# Refining a minibinder against a Bacteroidota thiol-disulfide isomerase

The target was a thiol-disulfide isomerase from Bacteroidota, or possibly one domain of it, and the starting design was a 76-residue minibinder. All structures and outcomes here came from computer prediction, with no experimental confirmation.

Target sequence: MKLLFIALFGLFATSLNWMGDFSQAQELAKANHKQILINFSGSDWCGPCIRLRKEILESENFEGYASNNLLLVRADFPRQQKNQLSKAQVKLNEALAERYNKEGKFPYTVLVDENGKVLKAWDGFPDESPEAFVAEIDRLKK

Starting design: QPPPDDEPAAAIYVSERRRRFMRILFRAAREGPSEADLEELWRLAAALKEVERRFPELFRKQGSFKDYLEYQIEDL

Computed backbone of the complex, before any changes:
Amino acid sequence: MKLLFIALFGLFATSLNWMGDFSQAQELAKANHKQILINFSGSDWCGPCIRLRKEILESENFEGYASNNLLLVRADFPRQQKNQLSKAQVKLNEALAERYNKEGKFPYTVLVDENGKVLKAWDGFPDESPEAFVAEIDRLKK
Amino acid sequence: QPPPDDEPAAAIYVSERRRRFMRILFRAAREGPSEADLEELWRLAAALKEVERRFPELFRKQGSFKDYLEYQIEDL
Repeated sequence: MKLLFIALFGLFATSLNWMGDFSQAQELAKANHKQILINFSGSDWCGPCIRLRKEILESENFEGYASNNLLLVRADFPRQQKNQLSKAQVKLNEALAERYNKEGKFPYTVLVDENGKVLKAWDGFPDESPEAFVAEIDRLKK
Repeated sequence: QPPPDDEPAAAIYVSERRRRFMRILFRAAREGPSEADLEELWRLAAALKEVERRFPELFRKQGSFKDYLEYQIEDL
């Protein structure tokens, strides 16, 4: 029983931390001199958003790079009642979209520096391999 | 105003209306929608759908944009 418990904790330690609070992510980015990748998604209605998540953001290439090099923020806008976020999280997501996704595009992905300055934005599915996507982000690293 | 006939002008027309749609939507979500807000949101959605019909490439990388706009208005 105790050995199974240890194995479960080990599996969770390999997952990326997609944060819901940009201000908290920005504090960590400043402390650790990292860039922040923001992903605007419609997790239960947006086919290209699901494809981006599965094919790129959950790829070994991206997860390997991001674990040591990026703070990750996701602003999700689900449509189904069973998937609705808390009112507090919805408010954070709407504020972030008002700042970085003024046109309401989905998916929309934005790389910012630790001060919140936009380095690059991807409109829709990036049409790149996971390796190419990572290489592009790494080239924008100071 | 009717959407422009050429793609570069249509892209600007779309960008301006998407920005206006989002500004009204977020304000209405925070403060409650007026009847005028709902009328303008539906008018902007109709204009954007007309451009999508004529210039689908401007929307190619998006999810089901039509469903998203209408859902957001109804959710108000």

The binder's first helix lay across an acidic stretch of the target. Its S15, R18, R19 and M22 gathered around the target's E103, while F26 and R30 reached the target helix carrying E94, A97 and E98. A binder loop, including K61, Q62, G63 and Y68, met the target around W45, F106 and D123, and Y71 in the binder's third helix rested on the target's R79.

## 1. S to N at position 15, Y to N at position 71

Binding with these two substitutions was predicted to worsen sharply, so the starting design remained the running best. S15 had hydrogen bonded to the target's E103, and Y71 had leaned on its R79. The variant could not be placed reliably, leaving its contacts unknown. Asparagine lacks the broad ring that suits an arginine neighbor, but either change could have been responsible.

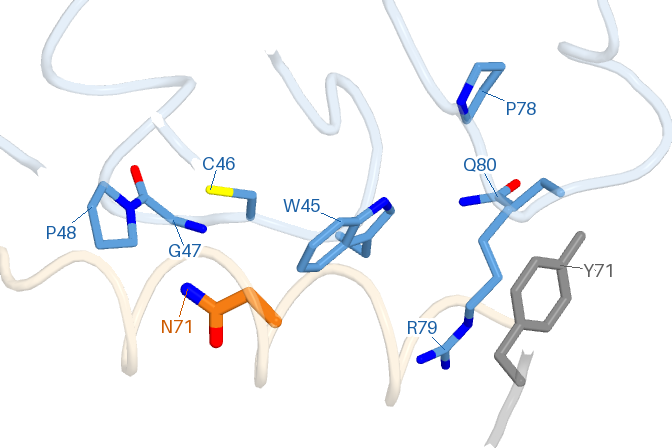
Y to N at position 71, overlaid on the earlier pose near the target's W45 and R79, with the old side chain gray, the new one orange and target residues blue. Dashes in these pictures mark polar contacts in a single prediction; the description keeps to bonds found in a majority of the models.

## 2. S to H at position 15, F to Y at position 26

This pair was indistinguishable from the running best in predicted affinity and was not kept. H15 preserved the hydrogen bond to the target's E103 and added some packing against it. Y26 covered the target's E94, A97 and E98 as phenylalanine had. Both replacements apparently did the same jobs as the originals.

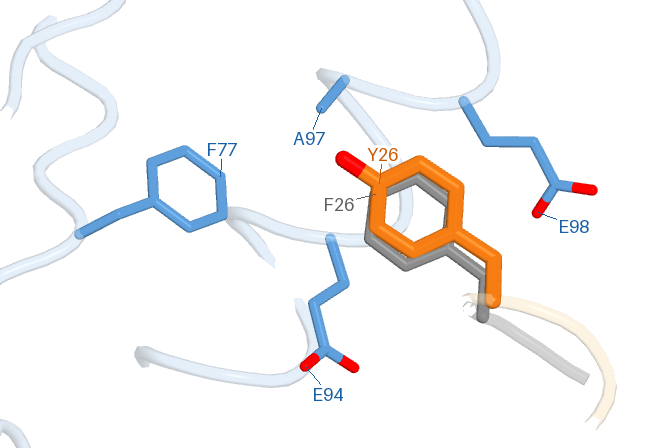
F to Y at position 26, with the target's F77, E94, A97 and E98.

## 3. A to K at position 29

With this substitution, predicted affinity increased greatly, and the variant became the running best. A29, in the first helix, had only grazed the target's E94. Lysine was long enough to lie against that glutamate and form a salt bridge with it. The gain plausibly came from giving an exposed negative charge a positive partner.

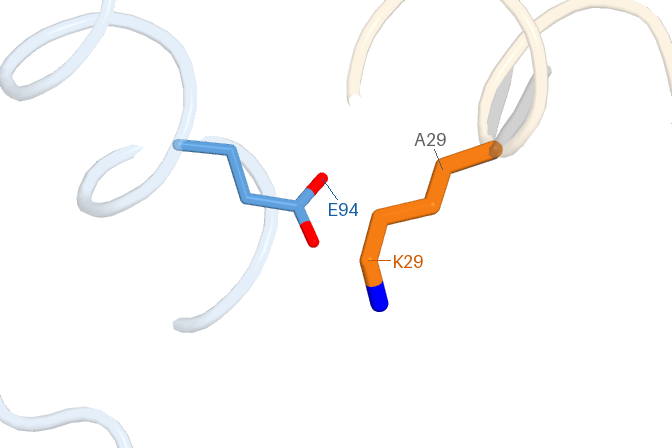
A to K at position 29, beside the target's E94.

## 4. M to F at position 22, K to G at position 61

This variant's computed affinity decreased steeply, and it was discarded. M22 had covered the target's K102, E103 and G104, whereas F22 reached only the last two. In the running best, K61 lay against the target's G124 and made a backbone hydrogen bond with F125. Glycine kept only that bond, and the binder's R60 lost a salt bridge to the target's D127. Both sites gave up packing, so this variant alone could not apportion the blame.

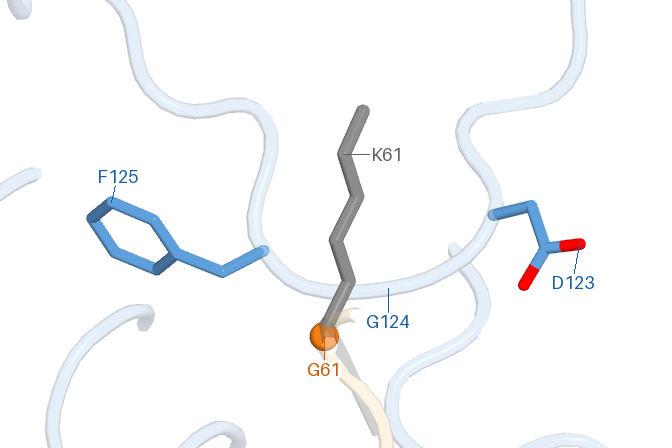
K to G at position 61, near the target's D123, G124 and F125.

## 5. M to F at position 22

Modelled binding with this substitution alone worsened, and it was not kept. F22 again missed the target's K102. Farther away, the binder's R60 and Q62 lost their contacts with the target's D127 and K105, respectively. A rigid ring may have fitted less easily than flexible methionine in this particular setting. The drop was smaller than in variant 4, suggesting that glycine at 61 had added a cost of its own.

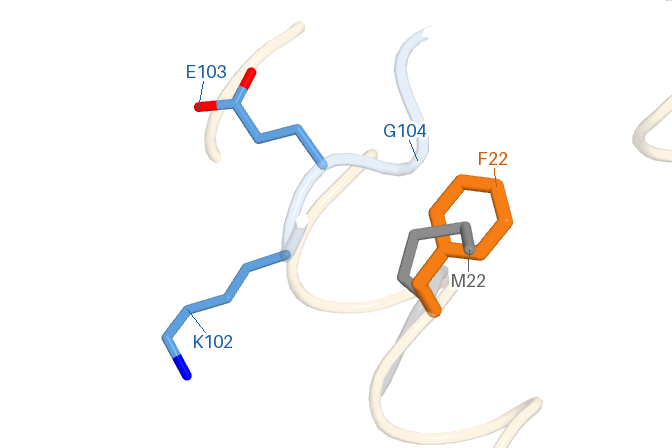
M to F at position 22, against the target's K102, E103 and G104.

## 6. F to Y at position 26

The variant with tyrosine here was expected to bind about as tightly as the running best, which stayed in place. Both rings sat on the target's E94, A97 and E98. The extra hydroxyl found no new partner, so the shared aromatic surface seemed to be what mattered.

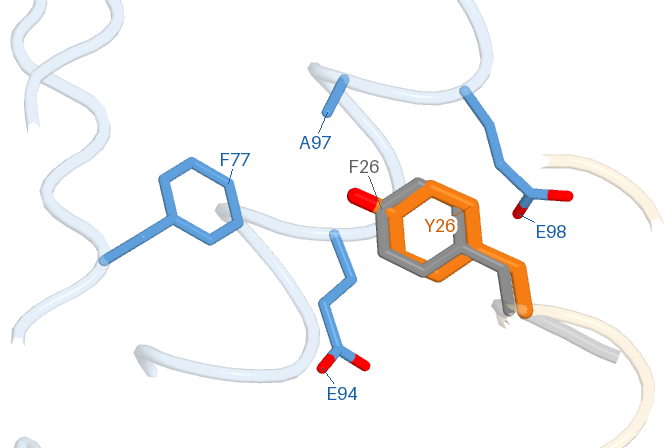
F to Y at position 26, alongside the target's F77, E94, A97 and E98.

## 7. F to V at position 26, R to F at position 60

With these substitutions, affinity was expected to decrease heavily, and neither was kept. No dependable pose emerged. Valine offered much less surface than the ring that had covered the target's E94, A97 and E98, and phenylalanine could not replace the salt bridge from R60 to the target's D127. Either loss might have mattered.

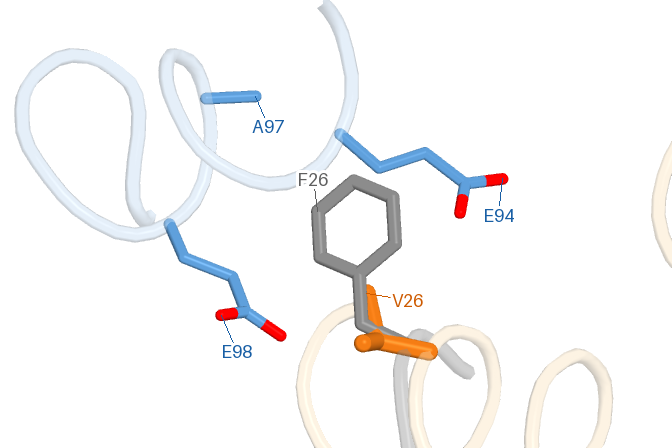
F to V at position 26, facing the target's E94, A97 and E98.

## 8. R to I at position 18

This variant's predicted affinity fell a long way, and it was dropped. R18 had hydrogen bonded to the backbone of the target's E103 and G104 while packing against E103 and K105. With isoleucine, the binding pose became uncertain. Its short hydrocarbon side chain cannot donate hydrogen bonds, which suggested that arginine had been anchoring the helix to this target loop.

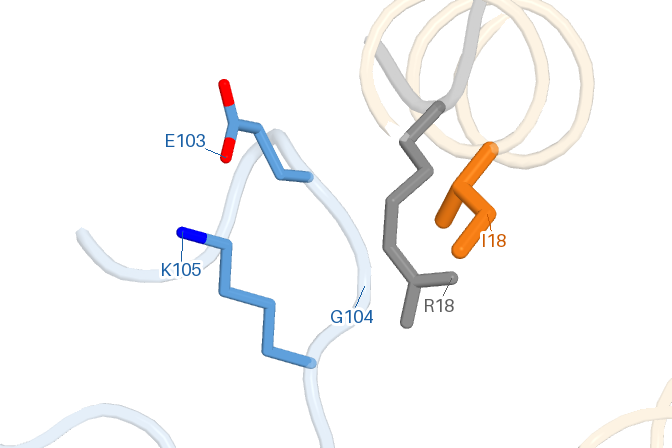
R to I at position 18, by the target's E103, G104 and K105.

## 9. M to F at position 22, F to Y at position 26

Binding with this pair was predicted to hold, leaving the running best unchanged. F22 touched the target's E103 and G104 but not K102, and Y26 kept the usual contacts with the target helix. The distant losses of variant 5 did not recur. The cost of F22 seemed to depend on its surroundings, although the contacts did not reveal how tyrosine might offset it.

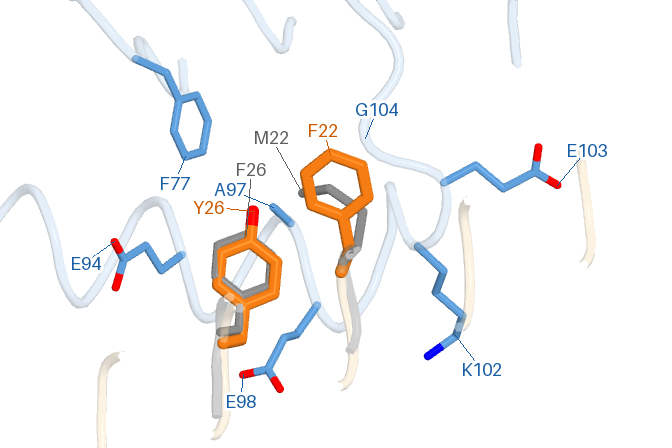
M to F at position 22 and F to Y at position 26, with the target's E94, A97, E98 and K102 through G104.

## 10. F to Y at position 26, G to A at position 63

This combination was about on a par with the running best in modelled affinity and was set aside. Y26 again packed like phenylalanine. In the binder's loop, A63 retained glycine's backbone hydrogen bond with the target's F106, and its methyl group reached the target's W45 and C46. There was evidently room for it, though the added contact brought no clear gain.

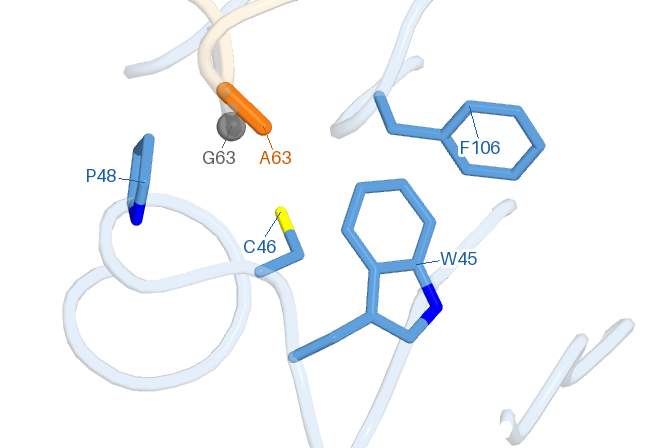
G to A at position 63, among the target's W45, C46, P48 and F106.

## 11. R to E at position 19, K to E at position 61

With both charges reversed, predicted affinity decreased sharply, and the variant was rejected. E19 still lay against the target's K102 and E103, but arginine's salt bridge to E103 gave way to two neighboring negative charges. E61 kept the backbone bond to the target's F125 and lost the packing on G124. The binder's R60 also parted from the target's D127. Repulsion from this acidic surface was a likely contributor.

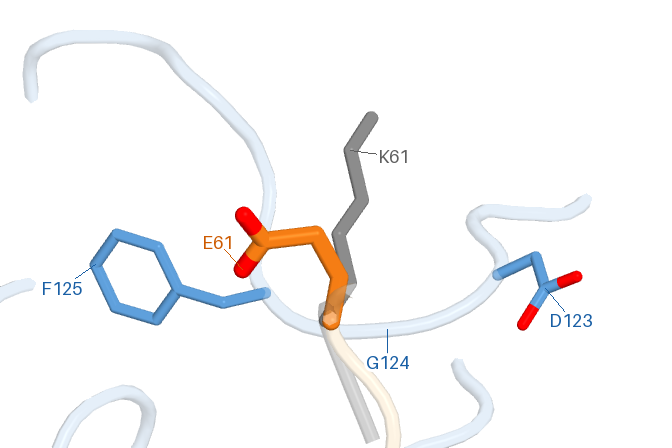
K to E at position 61, next to the target's D123, G124 and F125.

## 12. R to Y at position 18

This variant's expected affinity decreased severely, and arginine stayed. As with isoleucine, no trustworthy pose was found. Tyrosine is large and can donate a hydrogen bond, yet that was apparently insufficient. The backbone of the target's E103 and G104 seemed to need arginine's flexible reach and multiple donors.

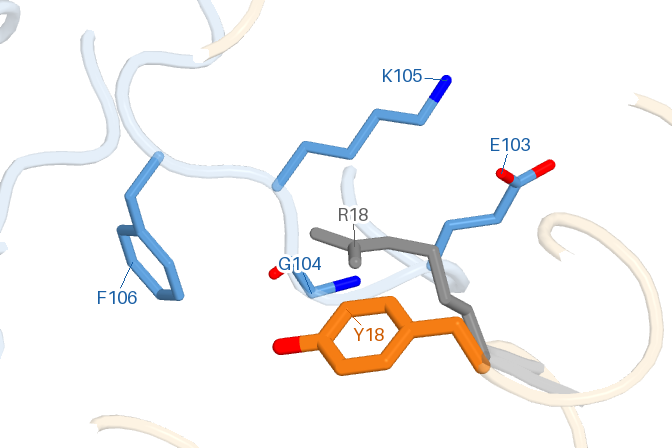
R to Y at position 18, overlaid on the earlier pose by the target's E103, G104, K105 and F106.

## 13. E to A at position 39, G to A at position 63

Computed binding with these substitutions held steady, and neither was adopted. Position 39, in the binder's second helix, made no lasting contact with the target as either residue. A63 again added packing on the target's W45 and C46 and kept the backbone bond to F106, repeating the pattern of variant 10.

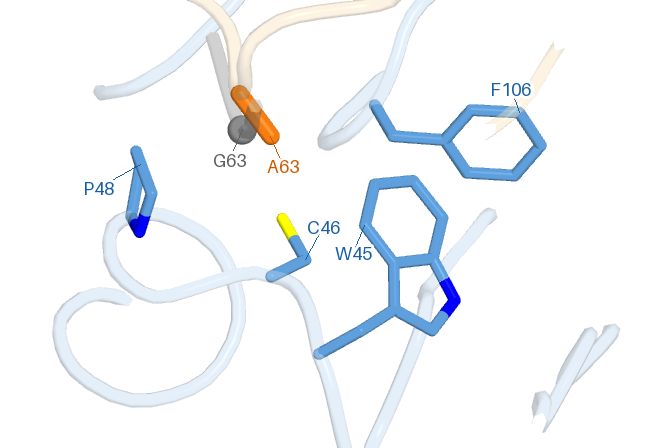
G to A at position 63, close to the target's W45, C46, P48 and F106.

## 14. R to E at position 19, S to E at position 64

This variant was predicted to bind more loosely than the running best and was discarded. E19 once more put a negative charge beside the target's E103 in place of a salt bridge. Position 64, in the binder's loop, only brushed the target's W45 before and after. That made position 19 the likelier cause, although it was not tested alone.

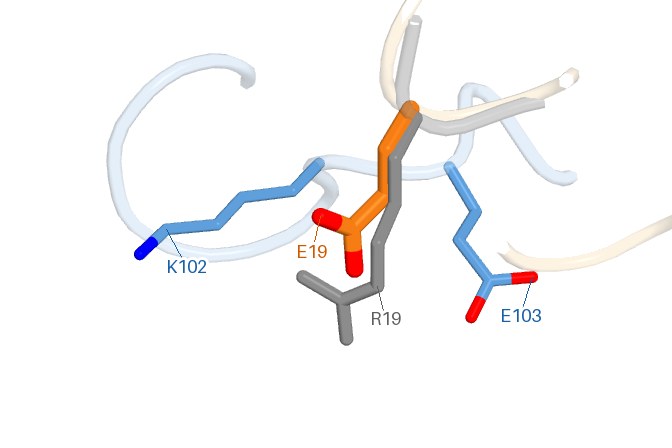
R to E at position 19, beside the target's K102 and E103.

## 15. K to R at position 61

With arginine here, affinity was predicted to stay put, so lysine remained. R61 kept the packing on the target's G124 and the backbone bond to F125, and also packed against F125. Meanwhile, the binder's R60 and Q62 lost their contacts with the target's D127 and K105. Either long, positive side chain seemed acceptable, and losing the R60 salt bridge was not necessarily costly.

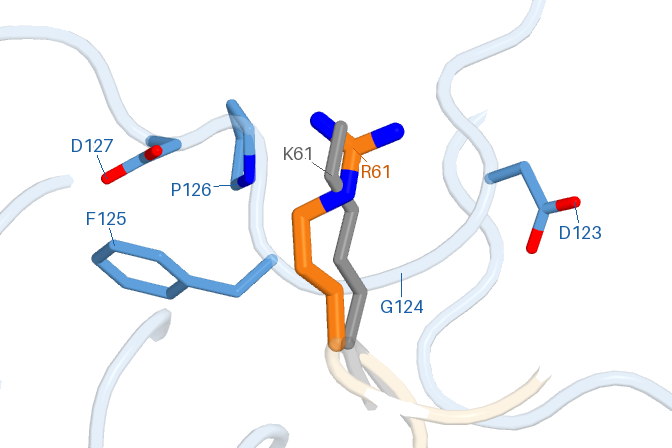
K to R at position 61, along the target's D123 through D127.

## 16. M to F at position 22, G to A at position 63

This variant's predicted affinity increased, and it became the running best, carrying both substitutions forward with K29. F22 lay on the target's E103 and G104, without methionine's contact to K102. A63 kept its backbone bond and now packed on the target's F106 as well as W45 and C46.

Other contacts shifted too. The binder's K61 gained packing on the target's F125, its D67 backbone bonded to the target's R79, and its Y68 bonded to the backbone of the target's G104. The binder's Q62 left the target's K105, and Y71 lost a hydrogen bond to the R79 backbone. Neither substitution had helped in earlier variants, so the two together may have let the loop settle more snugly.

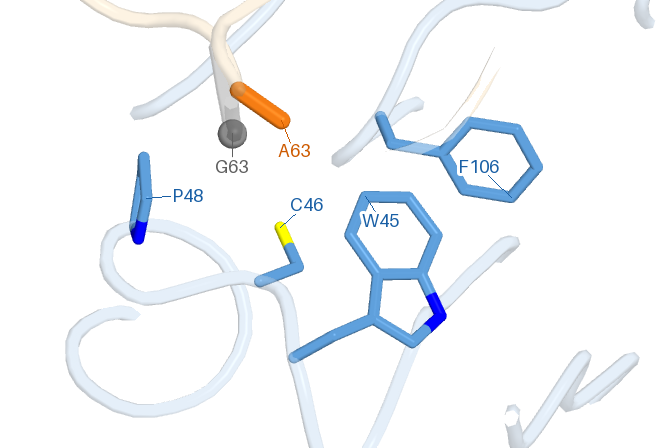
G to A at position 63, with the target's W45, C46, P48 and F106.

## 17. F to Y at position 26, Y to V at position 68

Binding with this pair was predicted to worsen, and it was not kept. Y26 made its familiar contacts. V68 still touched the target's W45 and F106 but could not make tyrosine's hydrogen bond to the G104 backbone. The binder's R18, K29 and A63 each lost some packing, while its Q62 and Y71 gained some. Since Y26 had been neutral earlier, valine was the more plausible culprit.

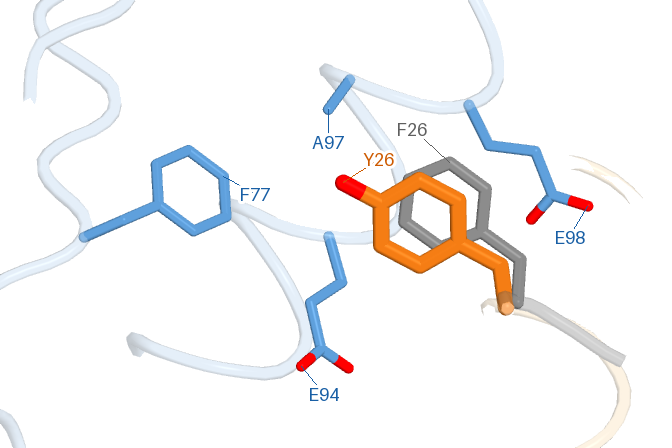
F to Y at position 26, near the target's F77, E94, A97 and E98.

## 18. K to G at position 61

This variant was expected to bind far more loosely than the running best and was rejected. K61 had packed against the target's G124, F125 and D127 and bonded to the F125 backbone. Glycine kept none of this and merely skimmed the target's P48. The binder's R60, A63 and D67 also lost contacts, with the target's D127, F106 and W45 respectively. Removing the side chain and freeing the backbone probably unsettled the whole loop.

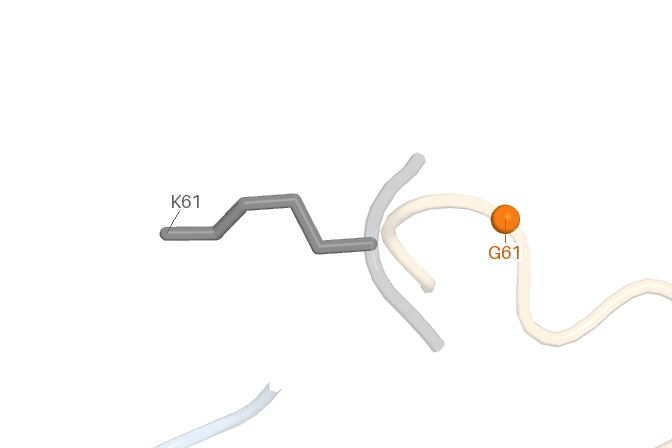
K to G at position 61, with the old binder overlaid on the new pose and no target residue near enough to draw.

## The best design

Variant 16 was the best overall, combining A to K at position 29, M to F at position 22 and G to A at position 63. It was predicted to bind far better than the starting design, with a confidently modelled interface.

Final design: QPPPDDEPAAAIYVSERRRRFFRILFRAKREGPSEADLEELWRLAAALKEVERRFPELFRKQASFKDYLEYQIEDL

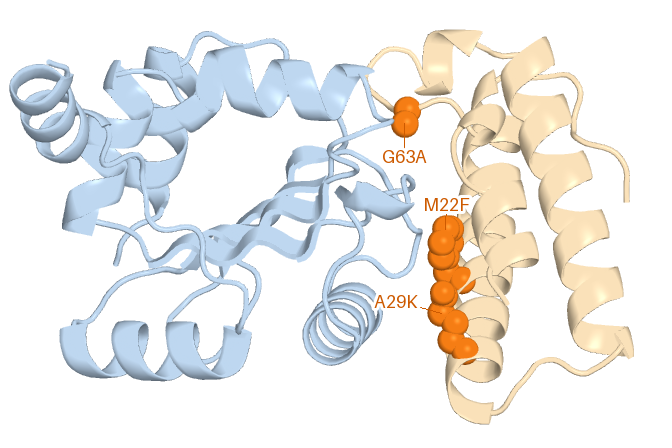
The final complex, with the target pale blue, the binder pale orange and the side chains changed from the start as orange spheres.

## What this target wants from a binder

The predictions favored a positively charged helix facing the target's glutamates. On the binder, that meant K29 opposite E94, R19 opposite E103 and the untested R30 opposite E98. R18, bonded to the target's backbone at E103 and G104, tolerated neither replacement tried. Position 26 accepted either phenylalanine or tyrosine against the target helix.

In the binder's loop, the predictions favored lysine or arginine at 61, along the target's G124 and F125, and probably tyrosine at 68, by its W45 and F106. Alanine at 63 and phenylalanine at 22 helped only as a pair, and F22 alone was unfavorable.

The changes to avoid were isoleucine or tyrosine at 18 and glycine at 61. Acidic residues at 19 or 61 and smaller side chains at 26, 68 or 71 also looked unfavorable, though that evidence came only from paired substitutions.